# Substitutions in an antibody Fv against a bacterial molybdopterin synthase sulfur carrier subunit

The target was the sulfur carrier subunit of a bacterial molybdopterin synthase.

Target sequence: MRLKVKLFASLTRFAPGGQSAGIAFEMDVPEGASLADVAELLRLPAEEIKIAYVNARAQQLDWQLQDDDEIGYFPPVGGG

Starting Fv, numbered sequentially along each chain: VH: QVQLQESGPGLVKPSETLSLTCTVSGFSLSLYNSHWVRQAPGKGLEWLGVINFFGRTDYNTPFTSRLTISVDTSKNQFSLKLSSVTAADTAVYYCARGFASSLEHWGQGTLVTVSS VL: EIVLTQSPDFQSVTPKEKVTITCRASQSVSTRLHWYQQKPDQSPKLLIKHASTLESGIPSRFSGSGSGTDFTLTINSLEAEDAATYYCQQTYNWPYTFGQGTKLEIK

In silico complex, binder last:
Amino acid sequence: MRLKVKLFASLTRFAPGGQSAGIAFEMDVPEGASLADVAELLRLPAEEIKIAYVNARAQQLDWQLQDDDEIGYFPPVGGG
Amino acid sequence: QVQLQESGPGLVKPSETLSLTCTVSGFSLSLYNSHWVRQAPGKGLEWLGVINFFGRTDYNTPFTSRLTISVDTSKNQFSLKLSSVTAADTAVYYCARGFASSLEHWGQGTLVTVSS
Amino acid sequence: EIVLTQSPDFQSVTPKEKVTITCRASQSVSTRLHWYQQKPDQSPKLLIKHASTLESGIPSRFSGSGSGTDFTLTINSLEAEDAATYYCQQTYNWPYTFGQGTKLEIK
């Protein structure tokens, strides 16, 4: 299945070509993949994911994705 | 049926480059992470590194200066090059398919001996 | 680097007994901990993923538990074919690391 993916803030360093400013990219994943599975395919550190979205709604990382879903990952914000 | 097969020279001279290829069938490399793991004779497993579908790599710390992993999805192959080898690099080398980093399918392994 | 320490290094066991193997991480790995079985002259085989999820085709006598730093692999009724070396692996942070292994032998 094919997804549209956007990475935000510090997570943009994990995008293809190290894209900045949250530019969306497309990727293929196995059928039945979850948000957590895609994060691991992208090599996103688990500790750096605060919020994930599917089609503009926040979802838990075990959420199962569907073809053409638009997803995004945000890191923690805060002092540190 | 998912298969991975390591290939390359079984004997490499010290200071030269160890080069291995993993050929896969039954799945697309563009959907999974591709890993190399080795095991010195009588020793435990050592993770070497990973490459994803667009070429992002992560290497184990001792190997960052010597290891190159590459992928060619059109050939169903990914490869390992380890430069400046010594006898300490003698091991069975495994390629493996990772989904979400758990290594669910492994090749049969190939022994590489580093000897003059 | 996250170090995984297994205990024991070696255990001689009697068939039908319950066996436990522990894996301790030097820092939290959440549930990103996996267990592999390796029989002599074979490739490793995934048994348990994400601390407690049994891989398809693995007998139900195997189970895993734990989170954070302390993890356990359990074989509830050991069979002769379970003689092997067992490894834990963390995938919480790179470099990914394996435990040193636990070898089980049959008495």

All structures and outcomes here are model predictions, and none has been checked by experiment.

## CDR-H2 and its surroundings

The first variant, H:p.Asp58Gln, was predicted to bind far more weakly than the starting design (H: and L: mark the heavy and light chains; target residues have no prefix). H:Asp58 had rested against Arg43 and formed a salt bridge with it. With neutral glutamine there, the model could not place the antibody reliably, suggesting that the charge pair was an important anchor.

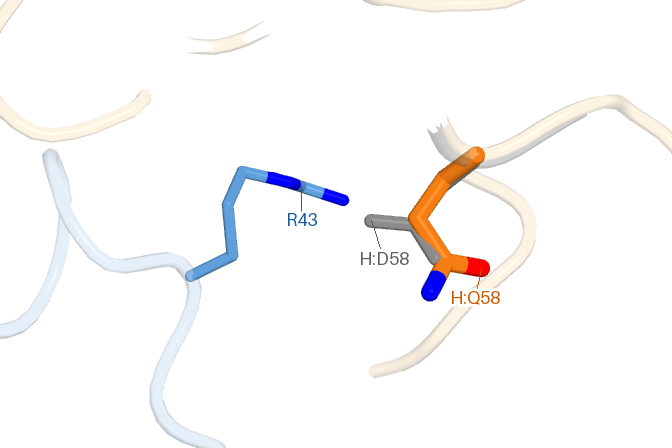
H:p.Asp58Gln overlaid on the earlier pose, with the old side chain in gray, the new one in orange and target Arg43 in blue. Throughout, dashed lines are the polar contacts of just the one model drawn; the text counts only contacts that most of the models share.

Combining H:p.Asn52Pro, H:p.Phe54Tyr, L:p.Tyr92Trp and L:p.Tyr96Phe made binding much less likely, by the model. H:Phe54 had lain against Ala15 and Pro16, H:Asn52 had grazed Leu41 through Arg43, L:Tyr92 had brushed Ala46, and L:Tyr96 had lacked a consistent partner. No dependable complex emerged, and no single substitution could be blamed.

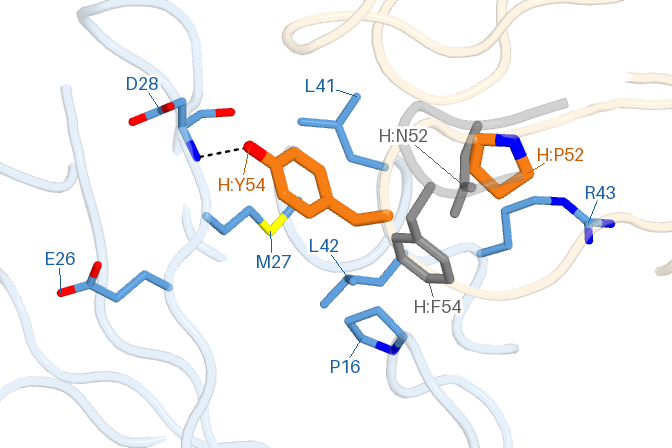
H:p.Phe54Tyr and H:p.Asn52Pro, with target Pro16, Glu26 to Asp28 and Leu41 to Arg43.

## Around target Asp37, Glu40 and Arg43

In CDR-H3, H:p.Ala100Ser was predicted to be strongly beneficial. Alanine had only skimmed Asp37 and Glu40, whereas serine hydrogen-bonded to Asp37. A small hydroxyl probably suited this acidic helix face because it offered a donor with little added bulk. H:Asp58 lost its packing against Arg43 but kept the salt bridge. This became the best design so far.

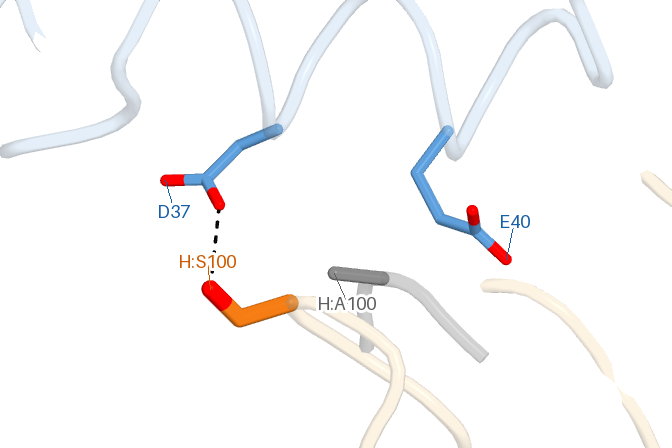
H:p.Ala100Ser beside target Asp37 and Glu40.

Adding H:p.Asn33Arg, H:p.Phe54Val, H:p.Ser100Gln and L:p.Tyr96Arg gave far weaker predicted binding. In the best design so far, H:Asn33 hydrogen-bonded to the Glu40 backbone, H:Ser100 to Asp37, and L:Tyr96 now to Glu40 and Arg43. The variant replaced all three, shrank the side chain beside Pro16 and had no trustworthy binding mode. Two new positive charges near Arg43 may have contributed.

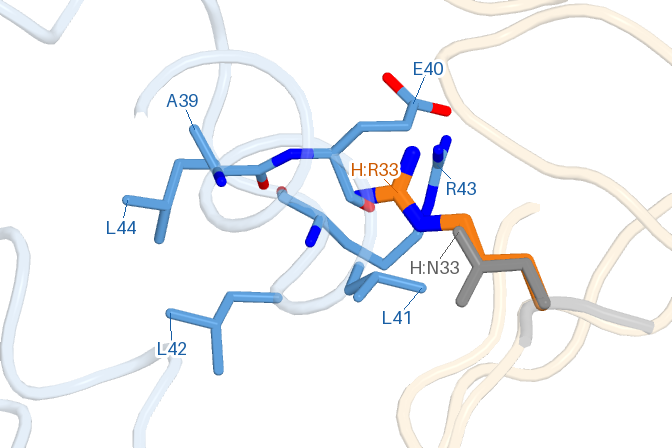
H:p.Asn33Arg overlaid on the earlier pose, with target Ala39 to Leu44.

On its own, H:p.Arg56Pro was predicted to be severely deleterious. The arginine had lain along Phe14 and Arg43, and without it the antibody's placement became uncertain. Proline lacks that reach and restricts the backbone, so lost packing and a distorted CDR-H2 were both plausible causes.

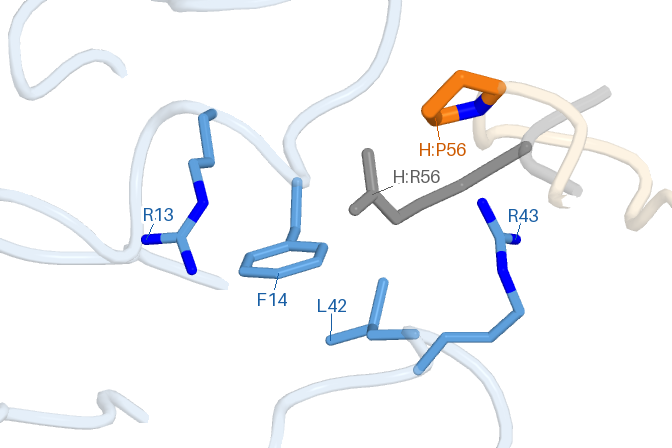
H:p.Arg56Pro with target Arg13, Phe14, Leu42 and Arg43.

The L:p.Tyr96Trp variant was predicted to bind more weakly. Tryptophan leaned on Glu40 but lost tyrosine's hydrogen bonds to Glu40 and Arg43. The salt bridge from L:Arg32 to Glu40 and the contact between H:Val50 and Arg43 also disappeared, and H:Arg56 came close to the like-charged Arg43. New backbone hydrogen bonds, from H:Thr57 to Arg43 and H:Ser100 to Glu40, apparently did not compensate.

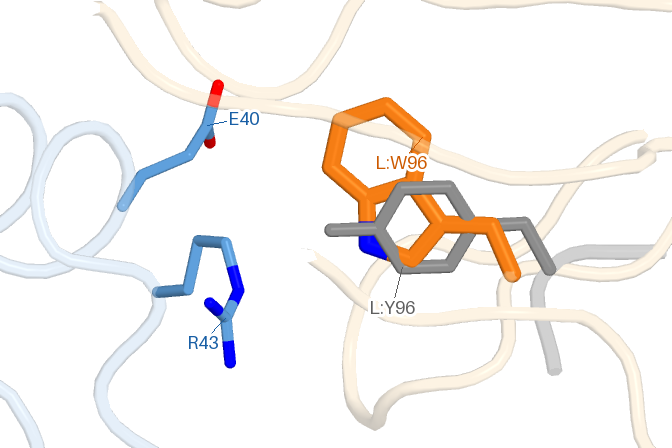
L:p.Tyr96Trp beside target Glu40 and Arg43.

Together, H:p.Val50Leu and H:p.Ser100Met left the antibody much less likely to bind, by the model. Leucine still touched Arg43, and H:Phe53 gained contact with Leu42, but methionine merely rested against Asp37. Trading a hydrogen bond for a greasy group beside a carboxylate was a likely cost, though the pair was never separated.

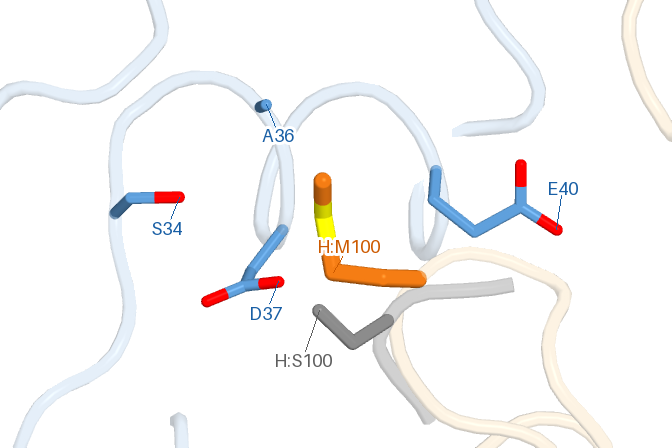
H:p.Ser100Met with target Ser34, Ala36, Asp37 and Glu40.

## The target's Met27 to Pro30 stretch and the CDR-H2 contacts

A variant carrying H:p.Ser30Val, H:p.Phe53Leu, H:p.Asp58Ser and L:p.Tyr96Asn was predicted to bind far more weakly. H:Ser30 had only just reached Asp28, and H:Phe53 had sat against Met27. The other two positions had supplied polar bonds to Arg43, so their replacement seemed the likelier problem, but the model offered no reliable structure to inspect.

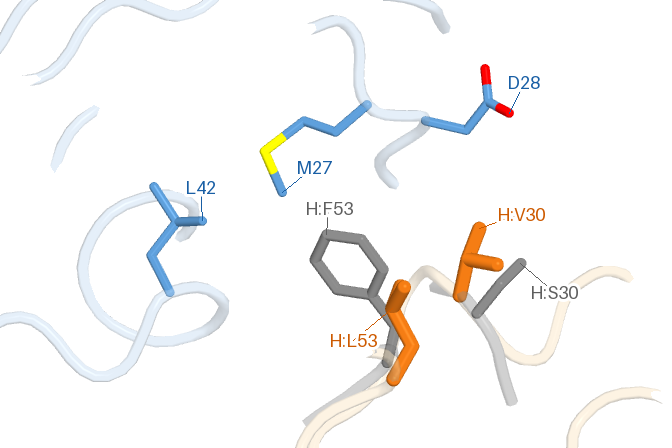
H:p.Phe53Leu and H:p.Ser30Val overlaid on the earlier pose, with target Met27, Asp28 and Leu42.

Pairing H:p.Leu31Phe with H:p.Asp58Arg was predicted to be highly deleterious. H:Leu31 had covered Asp28, Val29 and Pro30, while H:Asp58 had paired with Arg43. The variant found no convincing orientation. Charge reversal beside Arg43 could explain this, leaving phenylalanine's own effect unknown.

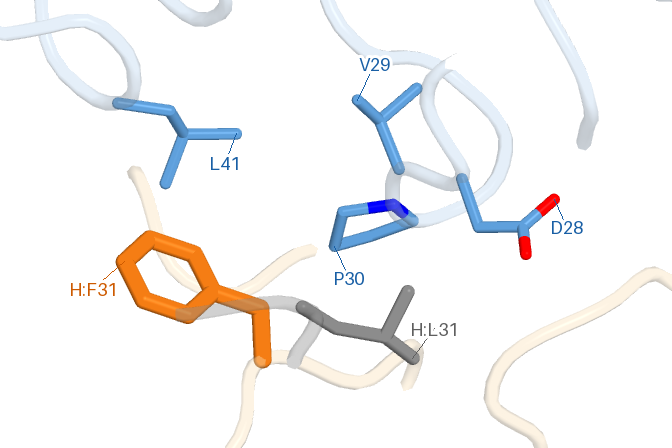
H:p.Leu31Phe with target Asp28, Val29, Pro30 and Leu41.

With H:p.Leu31Met and H:p.Phe54Tyr, the antibody was predicted to bind more tightly. Methionine preserved the contacts from Asp28 to Pro30. Tyrosine kept Ala15 and Pro16, reached Leu42 and hydrogen-bonded to the Phe14 backbone, while H:Arg56 gained a bond to the Arg13 backbone. The new contacts clustered around CDR-H2, but either substitution could have helped. Both joined H:Ser100 in the best design so far.

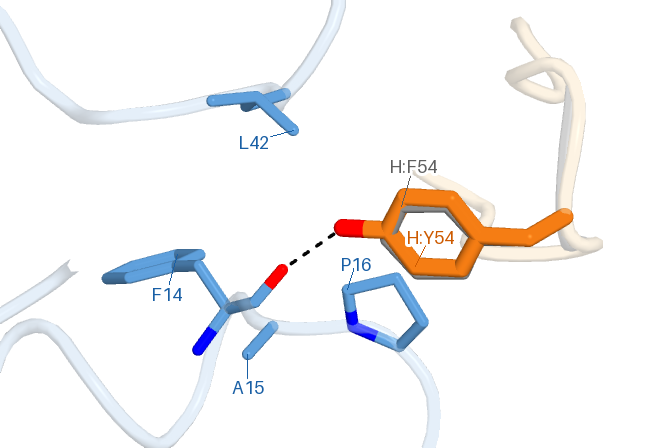
H:p.Phe54Tyr with target Phe14, Ala15, Pro16 and Leu42.

## CDR-H1 and the residues facing target Glu40 to Arg43

Introducing H:p.Asn33Glu and H:p.Asp58Gln made modelled binding much weaker. H:Glu33 formed a salt bridge with Arg43 but sat near the negative Glu40, and H:Gln58 had no lasting contact. H:Tyr54 lost its Phe14 bond and Ala15 contact, and L:Tyr96 its bond to Arg43. An acid at H:33 therefore seemed a poor stand-in for one at H:58.

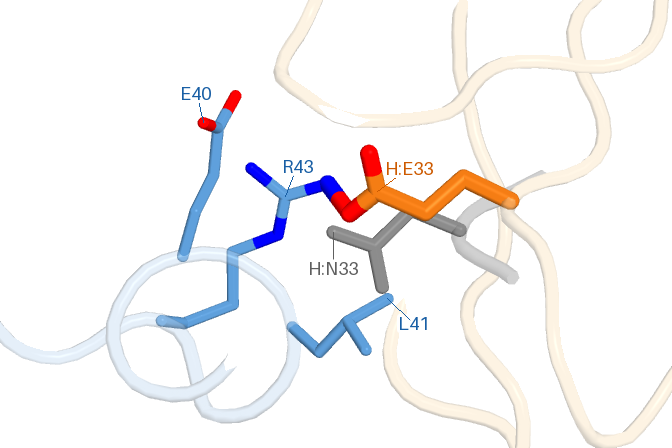
H:p.Asn33Glu with target Glu40, Leu41 and Arg43.

The single substitution H:p.Met31His was predicted to be deleterious. Histidine retained Asp28 but gave up Val29 and Pro30. A polar, rigid ring presumably followed this stretch less well than leucine or methionine.

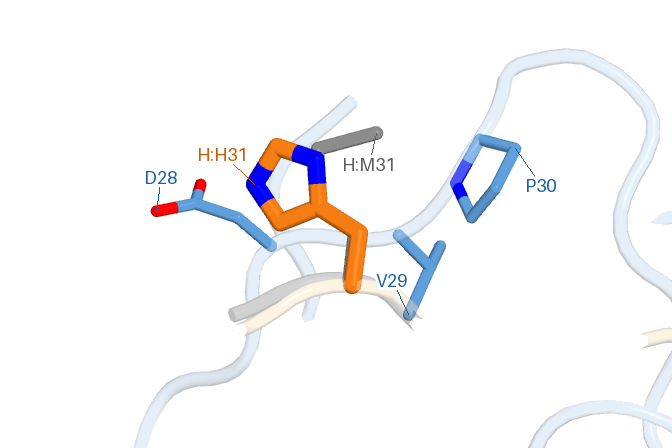
H:p.Met31His beside target Asp28, Val29 and Pro30.

By the model, a variant with H:p.Val50Asp and L:p.Tyr96Gln was far less likely to bind. Aspartate replaced valine's packing against Arg43 with a salt bridge, but glutamine kept neither of tyrosine's hydrogen bonds. H:Asn33 and H:Asn52 lost their bonds to the backbone of Glu40 and Leu41, respectively, and H:Asn52 came away from Arg43. These losses apparently outweighed both the salt bridge and new Glu40 contacts from H:Ser100 and L:Arg32.

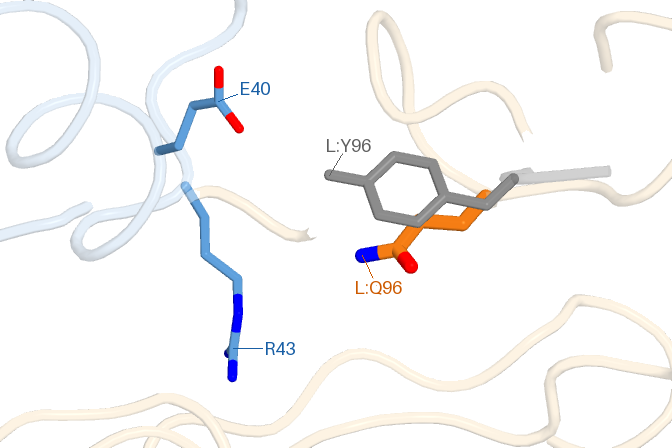
L:p.Tyr96Gln beside target Glu40 and Arg43.

Next, H:p.Asn33Leu was predicted to tighten binding. Asparagine had bonded to the Glu40 backbone and touched Leu41. Leucine gave up that bond but nestled against Glu40, Leu41 and Arg43. Broader nonpolar contact, possibly including the carbon stems of the charged residues, seemed to be worth more. The substitution was carried forward.

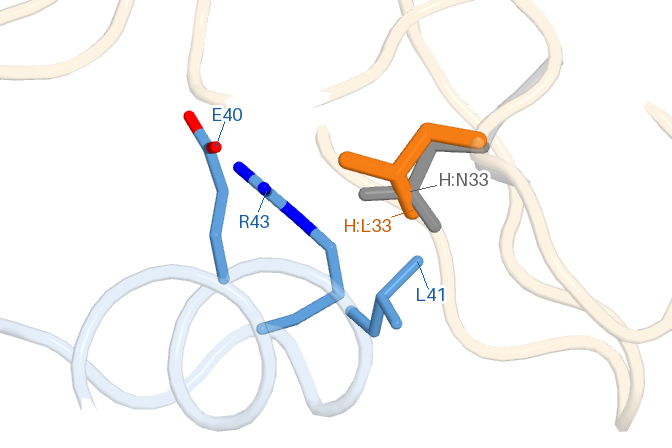
H:p.Asn33Leu with target Glu40, Leu41 and Arg43.

On that background, the combination of H:p.Phe53Pro, H:p.Glu104Gly, L:p.Arg32Phe and L:p.Trp94Glu was predicted to be beneficial, and was kept. L:Glu94 turned a glancing contact with Arg43 into a salt bridge, and H:Pro53 touched Leu41 where phenylalanine had touched Met27. L:Phe32 lost arginine's faint contacts with Ala36 and Glu40, and H:104 had no steady contact before or after. H:Tyr54 lost its Phe14 bond and Ala15 contact. The added charge pair was a plausible contributor, but no variant isolated it.

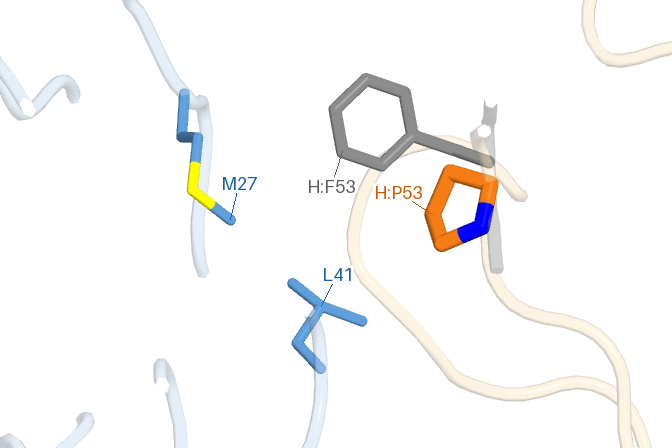
H:p.Phe53Pro with target Met27 and Leu41.

## The whole interface

That variant was the best overall, with a confidently modelled interface and much tighter predicted binding than the start. It carried H:p.Leu31Met, H:p.Asn33Leu, H:p.Phe53Pro, H:p.Phe54Tyr, H:p.Ala100Ser, H:p.Glu104Gly, L:p.Arg32Phe and L:p.Trp94Glu.

Final Fv: VH: QVQLQESGPGLVKPSETLSLTCTVSGFSLSMYLSHWVRQAPGKGLEWLGVINPYGRTDYNTPFTSRLTISVDTSKNQFSLKLSSVTAADTAVYYCARGFSSSLGHWGQGTLVTVSS VL: EIVLTQSPDFQSVTPKEKVTITCRASQSVSTFLHWYQQKPDQSPKLLIKHASTLESGIPSRFSGSGSGTDFTLTINSLEAEDAATYYCQQTYNEPYTFGQGTKLEIK

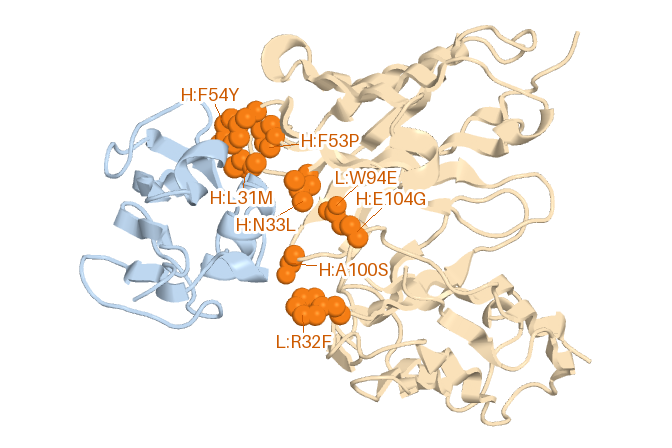
The final complex, with the target in pale blue, the antibody in pale orange and side chains that differ from the start as orange spheres.

The predictions favored an acid at H:58 facing Arg43, possibly aided by another at L:94, and a small hydrogen-bond donor at H:100 facing Asp37. They preferred leucine at H:33 over Glu40, Leu41 and Arg43, a flexible nonpolar side chain at H:31 along Asp28 to Pro30, and arginine over proline at H:56 beside Phe14. Tyrosine was best retained at L:96, although it was not among the final design's main contacts.

The rest of the modelled interface came from aromatic rings at H:32, H:54 and H:99 against target prolines, H:Pro53 against Leu41, and hydrogen bonds from H:Asn52 and H:Ser101, none of them tested alone. The predictions argued against removing the charge at H:58, histidine at H:31 and tryptophan at L:96. On evidence from combined substitutions only, they also disfavored longer side chains at H:100 and charges at H:33 or H:50, where even a new salt bridge to Arg43 did not make up for the accompanying losses.